# Antibody variants against a bacterial nuclear transport factor 2 family protein

The starting design was an antibody Fv modelled against the strands and helices of its target, a bacterial nuclear transport factor 2 family protein.

Target sequence: MSEAIVQKQVEAYNSRDVNQFLSYYSQTITIYQHPDELLVSGLAQMKQRYGRFFEQNPELHCEIVNRIVFGPYVIDFEKVTGTTEKCVLEAVAIYRVEAGLIQQVYFL

Starting design: VH: QVQLVQSGAEVKKPGSSVKVSCKASGYTFTVSFDHWVRQAPGQGLEWIGVINEDIDEPAYNQKFKGRATITADKSTSTAYMELSSLRSEDTAVYYCARTDFFLHASNKQKFVWGQGTLVTVSS VL: QIQLTQSPSSLSASVGDRVTITCSASSSIYTLYWYQQKPGKAPKAWIYKTTNLESGVPSRFSGSGSGTDYTLTISSLQPEDFATYYCQQHSRRSRTFGGGTKVEIK

The two are predicted to dock like this:
Amino acid sequence: MSEAIVQKQVEAYNSRDVNQFLSYYSQTITIYQHPDELLVSGLAQMKQRYGRFFEQNPELHCEIVNRIVFGPYVIDFEKVTGTTEKCVLEAVAIYRVEAGLIQQVYFL
Amino acid sequence: QVQLVQSGAEVKKPGSSVKVSCKASGYTFTVSFDHWVRQAPGQGLEWIGVINEDIDEPAYNQKFKGRATITADKSTSTAYMELSSLRSEDTAVYYCARTDFFLHASNKQKFVWGQGTLVTVSS
Amino acid sequence: QIQLTQSPSSLSASVGDRVTITCSASSSIYTLYWYQQKPGKAPKAWIYKTTNLESGVPSRFSGSGSGTDYTLTISSLQPEDFATYYCQQHSRRSRTFGGGTKVEIK
Repeated sequence: MSEAIVQKQVEAYNSRDVNQFLSYYSQTITIYQHPDELLVSGLAQMKQRYGRFFEQNPELHCEIVNRIVFGPYVIDFEKVTGTTEKCVLEAVAIYRVEAGLIQQVYFL
Repeated sequence: QVQLVQSGAEVKKPGSSVKVSCKASGYTFTVSFDHWVRQAPGQGLEWIGVINEDIDEPAYNQKFKGRATITADKSTSTAYMELSSLRSEDTAVYYCARTDFFLHASNKQKFVWGQGTLVTVSS
Repeated sequence: QIQLTQSPSSLSASVGDRVTITCSASSSIYTLYWYQQKPGKAPKAWIYKTTNLESGVPSRFSGSGSGTDYTLTISSLQPEDFATYYCQQHSRRSRTFGGGTKVEIK
């Protein structure tokens, strides 16, 4: 189920377990700033970026405020705290899940 | 705070090349894009191209393909733009600009400009 | 490639005037950015994603639009607002600037 995979990656994110977090993503993962700005491509880049991010932000926490589930898509309104930014960060992330793995992410 | 400092003004002859540098100061955990934009005297802004530092893959305005080369050196936090086969109409102020995207922070973007580098092409 | 046409190319206005600058795209775009530039200075980011003011931008500025037609509005022009304003769009393969609108003191 698309929602279950996305929820599990949120839980891994909140425990800052980079290997478990990456296990929910496909080898060919792409992450975009909507509509078409490619930010991250592939698990190696993702491991480097998120591994460093988790290590440097030991109080990191993502709260899912609202979630929409539609077929292979999950859309999360996220509030993120515990970074070096003093304010609450907000994001809308669109996940596409196929074959039990997250294939694409778009941040709005 | 990210600040961009560019290399100094240059005077070049037609047919030569110029390489402008742009050094970023300050540290960020963002995905960073380095843009190059020029402005001829009395004219508007013209985009040359961009590079994503993490993916190391530039994209160019079609007008400059074949003449412009954009690179980045992560170890020195420096981006470069080289323009070859210079002509008098290439006389302009060349700006670097940087867009930082925060993963998981959709409404946070920063767009910072360097101070500009005057390149004068004359015989 | 998407062309951006700004209108007017220049205008003269008095302090306190309401000023509207338009930016028209040759085909529909997802969003638009605005920059302010004063003579001899690098441009500054001013409005991002059509409506959002950058930090430090006064509330007298607003942005609006969708599709091909976008505007920047200054509700009550101040002395520090005399500058050239550029619109910009970007897609995966290109960025394009409008020709600029110079706002001058009358």

All structures and outcomes were computed predictions, with nothing measured in a lab. HC and LC mark the antibody's heavy and light chains, each numbered sequentially; residues without either label belong to the target.

CDR-H3 supplied much of the interface. HC Leu103 lay against Leu39, Arg49, Tyr50 and Phe107, while HC His104 hydrogen-bonded to Tyr50 and Glu78. HC Phe33, HC Asn52 and HC Phe101 lined the strand from Glu37 to Leu39. Salt bridges joined HC Asp54 to Arg49 and LC Arg95 to Glu37.

## 1. LC S91K/R92N

Predicted binding was stronger with LC S91K/R92N than for the start. LC Asn92 kept the backbone hydrogen bond to Asp36 but lost the arginine's packing, and LC position 91 still only grazed Asp36. New contacts from HC Asn107 and HC Gln109 to Gln33 may have helped. Both mutations were carried forward.

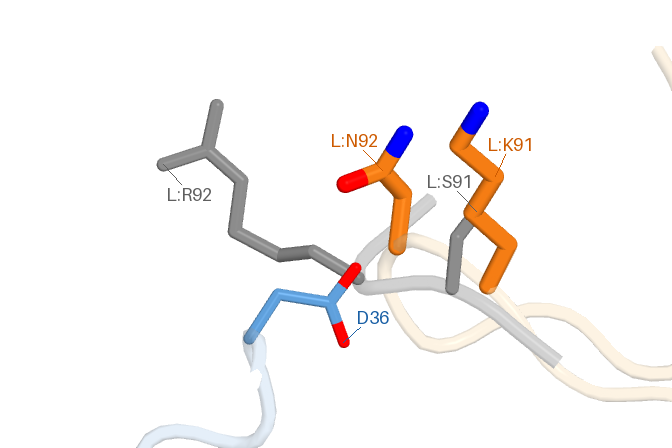
LC S91K/R92N beside Asp36, with old side chains gray, new ones orange and target residues blue. Here and below, any dashes link polar atoms that lie close in one sampled model; the description keeps to bonds found in a majority of the models.

## 2. HC V31I/H104F

HC V31I/H104F left predicted binding about level with the best design so far. HC Ile31 met Leu39 and Arg49, as valine had. HC Phe104 lost histidine's hydrogen bonds but packed against Tyr50 and Phe53, so aromatic contact may have compensated. Neither mutation was kept.

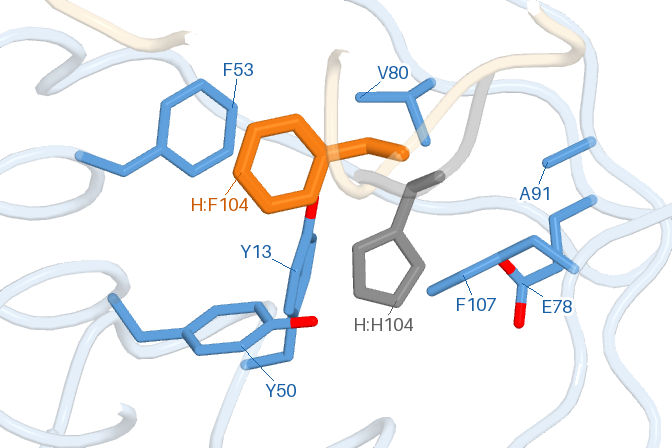
HC H104F among Tyr13, Tyr50, Phe53 and Glu78.

## 3. HC F33H/F101M

HC F33H/F101M brought a large predicted loss. Both phenylalanines had rested on Glu37 and Leu39, and neither replacement held Glu37, although HC Met101 reached Phe107. The pose shifted and HC Leu103 left Leu39, suggesting poorer support along that strand.

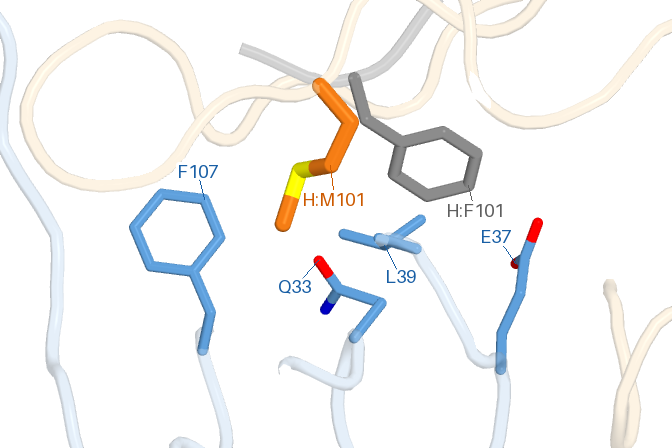
HC F101M with Gln33, Glu37, Leu39 and Phe107.

## 4. HC L103V and LC R95H

HC L103V with LC R95H was expected to reduce affinity sharply. The shorter HC Val103 retained Phe107 but no longer reached Leu39 or Tyr50. LC His95, shorter than arginine and usually neutral, lost the salt bridge to Glu37. Either loss could have been responsible.

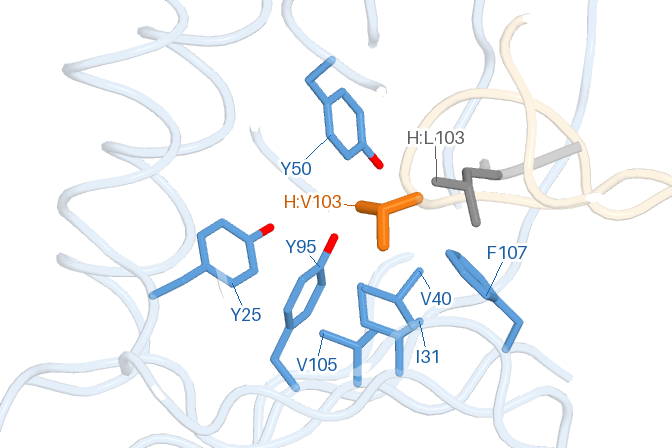
HC L103V near Val40, Tyr50 and Phe107.

## 5. HC F29S/D54L/D56G

Predicted binding was far weaker after HC F29S/D54L/D56G. HC Leu54 touched Val40 and Gln45 but could not replace the salt bridge to Arg49, a plausible cost. HC Ser29 exchanged Phe53 packing for contact with Arg52 and a hydrogen bond to Gln56. HC position 56 had no stable contact either way.

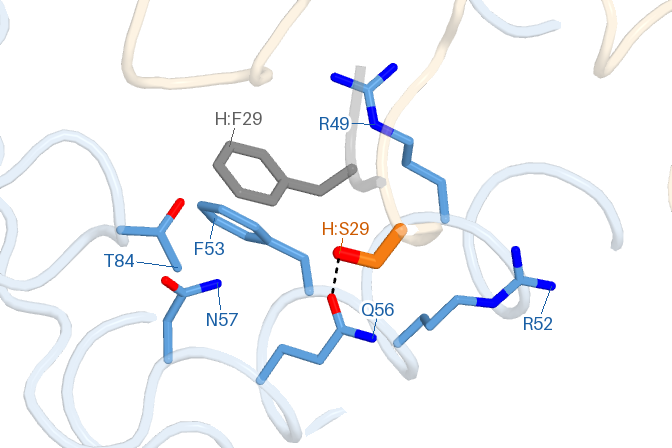
HC F29S beside Arg52, Phe53 and Gln56.

## 6. HC Y27F/F33L and LC R93K

HC Y27F/F33L plus LC R93K was predicted to weaken binding. HC Leu33 kept Glu37 but lost Leu39, as though the broader ring was needed to span both. The other two positions made little contact before or after.

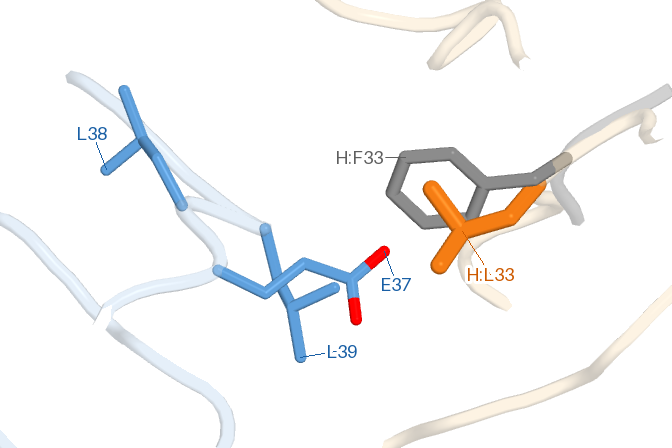
HC F33L along Glu37, Leu38 and Leu39.

## 7. HC V31L/N107D and LC R93K

A large predicted loss followed HC V31L/N107D with LC R93K. HC Asp107 lost the hydrogen bond to Gln33 and sat near Glu90, where like charges may have repelled. HC Leu31 retained Leu39 and Arg49, and LC Lys93 stayed peripheral.

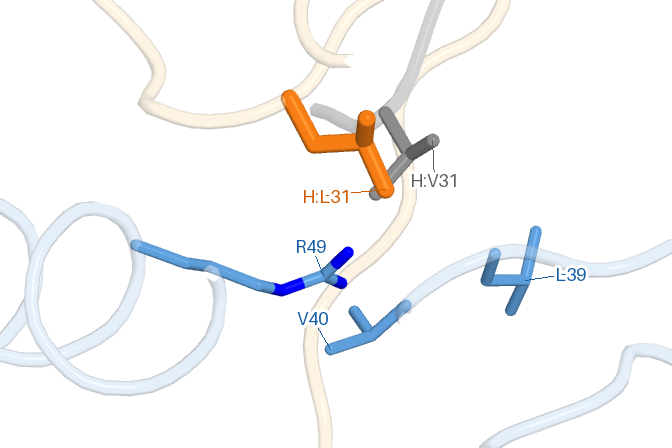
HC V31L next to Leu39, Val40 and Arg49.

## 8. HC V31D/L103V

HC V31D/L103V was predicted to impair binding severely. HC Asp31 gained a salt bridge to Arg49, but both mutated positions lost Leu39 and the antibody shifted. The added charge pair apparently could not make up for the hydrophobic packing.

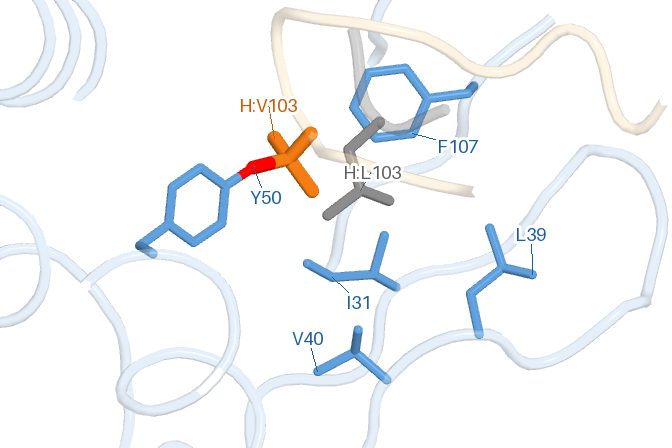
HC L103V with Leu39, Tyr50 and Phe107.

## 9. HC V31Y/F101S

With HC V31Y/F101S, predicted binding hardly changed. HC Tyr31 left Leu39 and Arg49, while HC Ser101 lost Glu37, kept Leu39 and hydrogen-bonded to Gln33. The pose moved, and new contacts from HC Tyr27 to Asn57 and Thr84 may have offset the losses. The pair was not retained.

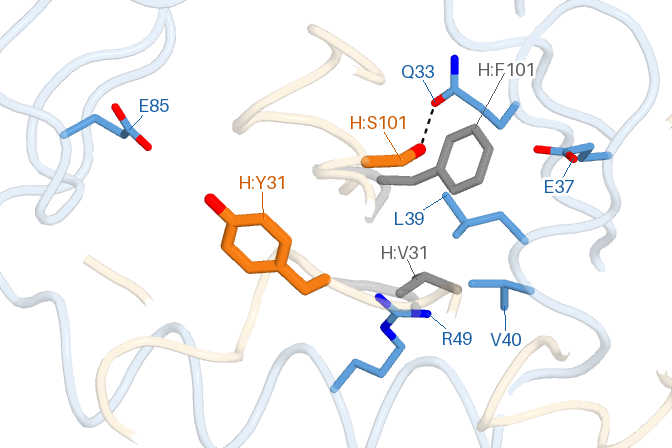
HC V31Y/F101S with Gln33, Leu39, Arg49 and Glu85.

## 10. HC F33H/H104L and LC Y30N

HC F33H/H104L with LC Y30N made predicted binding much weaker. Previously, HC Phe33 had covered Glu37 and Leu39, HC His104 had bonded to Tyr50 and Glu78, and LC Tyr30 had touched His34 and Pro35. The variant could not be placed reliably, so its contacts offered no explanation.

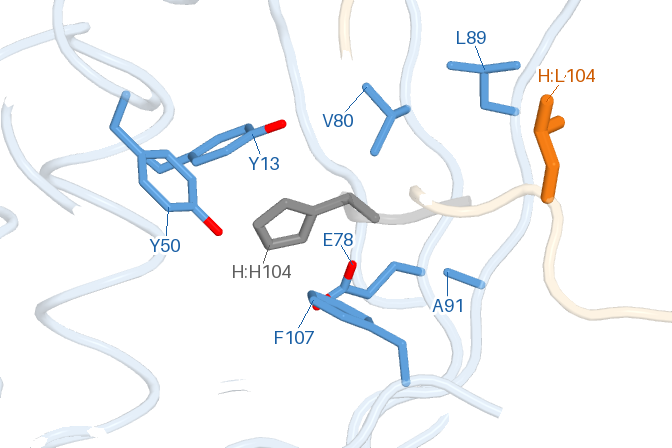
HC H104L laid onto the earlier pose, near Tyr13, Tyr50 and Glu78.

## 11. HC T28S and LC N92R

HC T28S with LC N92R gave a predicted gain. The restored LC Arg92 packed against Asp36 while keeping the backbone hydrogen bond, and its positive charge may have suited this acidic loop residue. HC Ser28 lost threonine's marginal contact with Arg52. Their effects could not be separated, and both entered the best design so far.

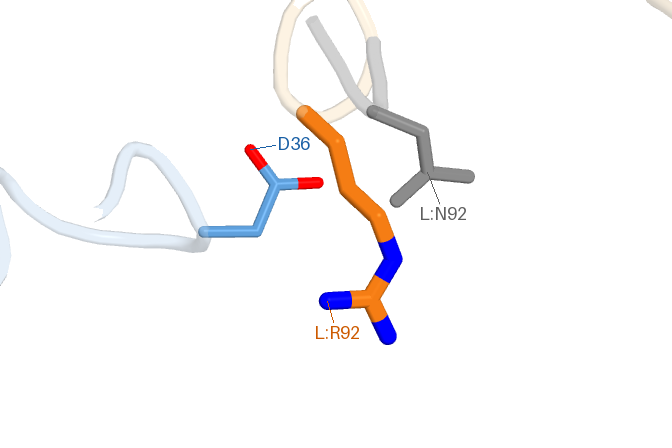
LC N92R beside Asp36.

## 12. HC S32A/I55L/S106T

HC S32A/I55L/S106T was expected to enhance affinity. HC Leu55, branched differently from isoleucine, kept Leu38 and also reached Gln45. HC Thr106 preserved the backbone pairing with Glu90 and added another hydrogen bond to that backbone, perhaps securing CDR-H3 against the strand. HC position 32 still had no lasting contact. All three were carried forward, with individual credit unresolved.

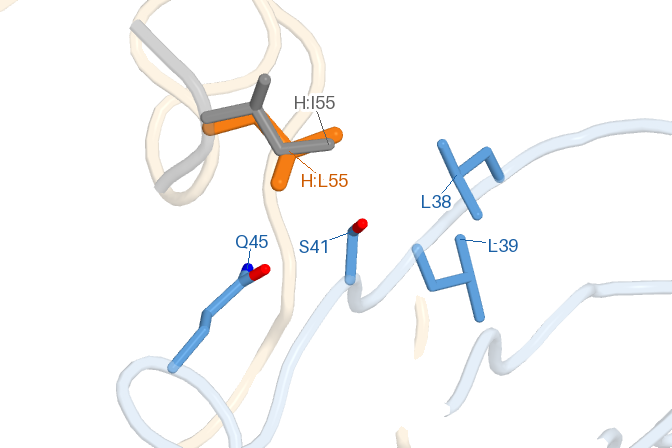
HC I55L near Leu38 and Gln45.

## 13. HC N52S/L103V/N107R

Against the updated best design so far, HC N52S/L103V/N107R produced a large predicted loss. HC Ser52 lost the hydrogen bond to the Leu38 backbone, and HC Arg107 lost the one to Gln33. HC Val103 gained Ile31 but gave up Leu39 and Val40. HC Thr106 also released Glu90, so the cost may have been spread widely.

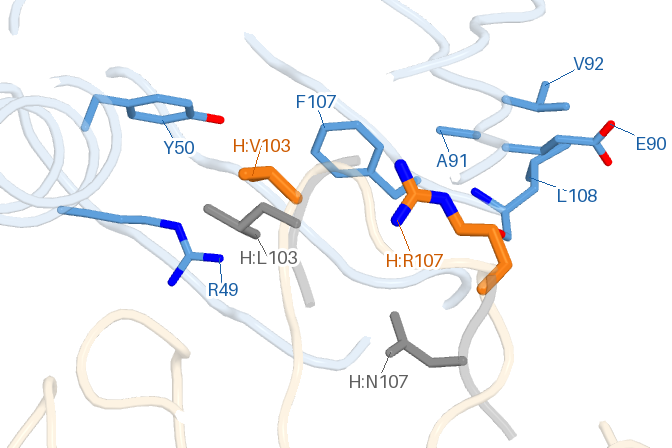
HC L103V/N107R with Tyr50, Glu90, Phe107 and Leu108.

## 14. HC F33Y/L55Y and LC R92N

HC F33Y/L55Y plus LC R92N was predicted to weaken binding greatly. HC Tyr33 traded packing on Glu37 and Leu39 for a hydrogen bond to the Leu38 backbone, while HC Asn52 lost its own. HC Tyr55 left Leu38, and LC Asn92 lost packing on Asp36. The larger tyrosines may have fitted the strand poorly.

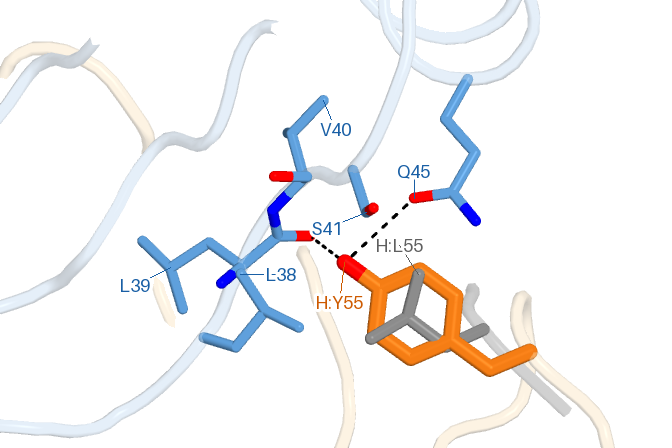
HC L55Y beside Leu38 and Gln45.

## 15. HC N52Y/D54S

Predicted binding was far weaker with HC N52Y/D54S. HC Tyr52 bonded to Glu37 instead of the Leu38 backbone, and neutral HC Ser54 lost the Arg49 salt bridge. The new contacts apparently did not replace those two polar anchors.

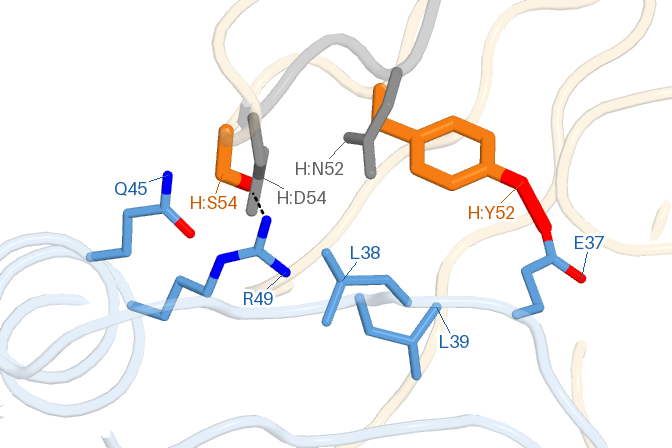
HC N52Y/D54S with Glu37, Leu38, Gln45 and Arg49.

## 16. HC N52W/A105M

HC N52W/A105M was expected to reduce affinity substantially. HC Trp52 packed broadly on Leu38, Leu39, Val40 and Gln45, but the backbone hydrogen bond disappeared and HC Leu55 lost Leu38. HC Met105 touched Leu89 just as alanine had. Added bulk seemed a poor substitute for the original fit.

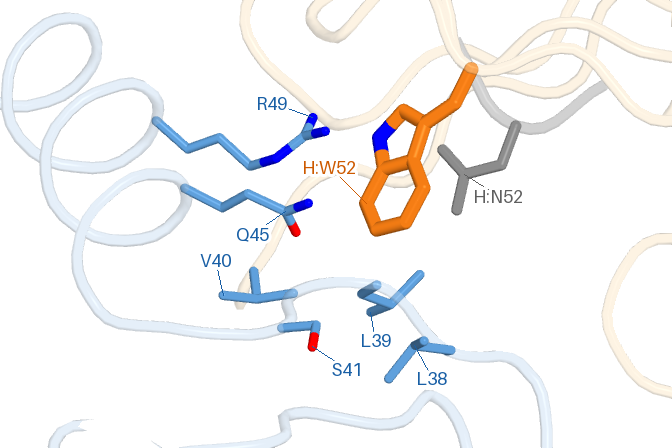
HC N52W against Leu38, Leu39, Val40 and Gln45.

## 17. HC F29P/F101Y and LC R93K

HC F29P/F101Y with LC R93K left predicted binding essentially unchanged. HC Tyr101 preserved phenylalanine's contacts, and LC Lys93 only brushed Glu37. HC Pro29 lost packing on Phe53 and Gln56 and the backbone bond to Arg49, and HC Asn52 lost its bond to Leu38. Although HC Tyr27 gained a bond to Gln56, the contacts did not fully explain this tolerance. The mutations were not kept.

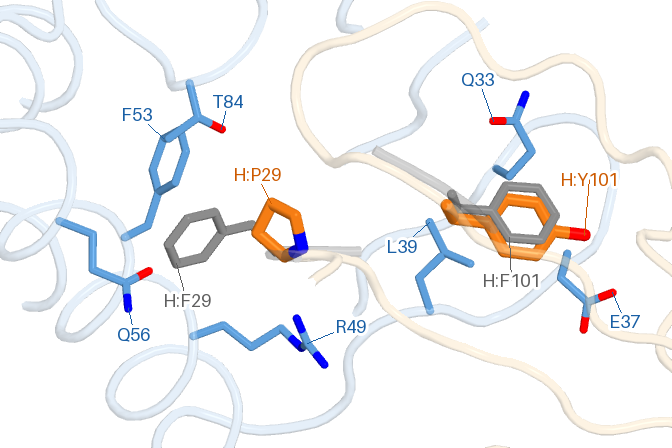
HC F29P/F101Y with Gln33, Leu39, Arg49 and Phe53.

## The final design and what the predictions favored

Design 12 was the best overall, with far stronger predicted binding than the start. It carried HC T28S/S32A/I55L/S106T and LC S91K.

Final design: VH: QVQLVQSGAEVKKPGSSVKVSCKASGYSFTVAFDHWVRQAPGQGLEWIGVINEDLDEPAYNQKFKGRATITADKSTSTAYMELSSLRSEDTAVYYCARTDFFLHATNKQKFVWGQGTLVTVSS VL: QIQLTQSPSSLSASVGDRVTITCSASSSIYTLYWYQQKPGKAPKAWIYKTTNLESGVPSRFSGSGSGTDYTLTISSLQPEDFATYYCQQHKRRSRTFGGGTKVEIK

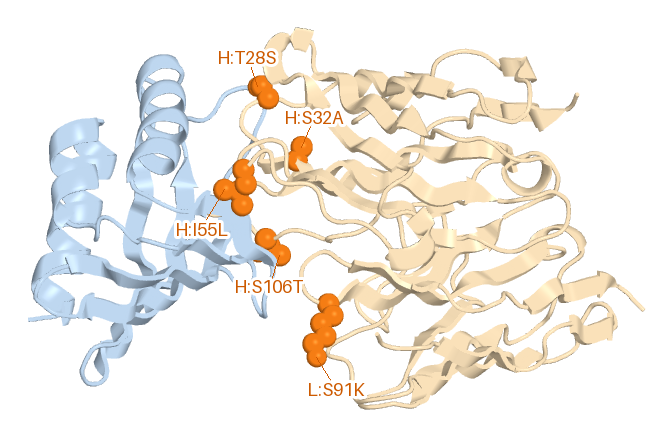
The final complex, with the target pale blue, the antibody pale orange and side chains differing from the start as orange spheres.

Because mutations came in groups, preferences at single positions remained inferences. The predictions favored a hydrophobic center around Leu38, Leu39, Tyr50 and Phe107, supplied by HC Phe33, HC Leu55 and HC Leu103. Around it they favored compact hydrogen-bonding residues: HC Asn52 at the Leu38 backbone, HC Thr106 at the Glu90 backbone and HC Asn107 at Gln33. Complementary charges completed the interface, with HC Asp54 at Arg49, LC Arg92 at Asp36 and LC Arg95 at Glu37.

In some combinations, HC position 101 tolerated tyrosine or serine, and HC position 104 tolerated phenylalanine. The changes to avoid were those seen only in designs with predicted losses, particularly shortening HC Leu103 to valine, replacing HC Phe33 or HC Asn52, placing a charge at HC position 107, and removing either salt bridge.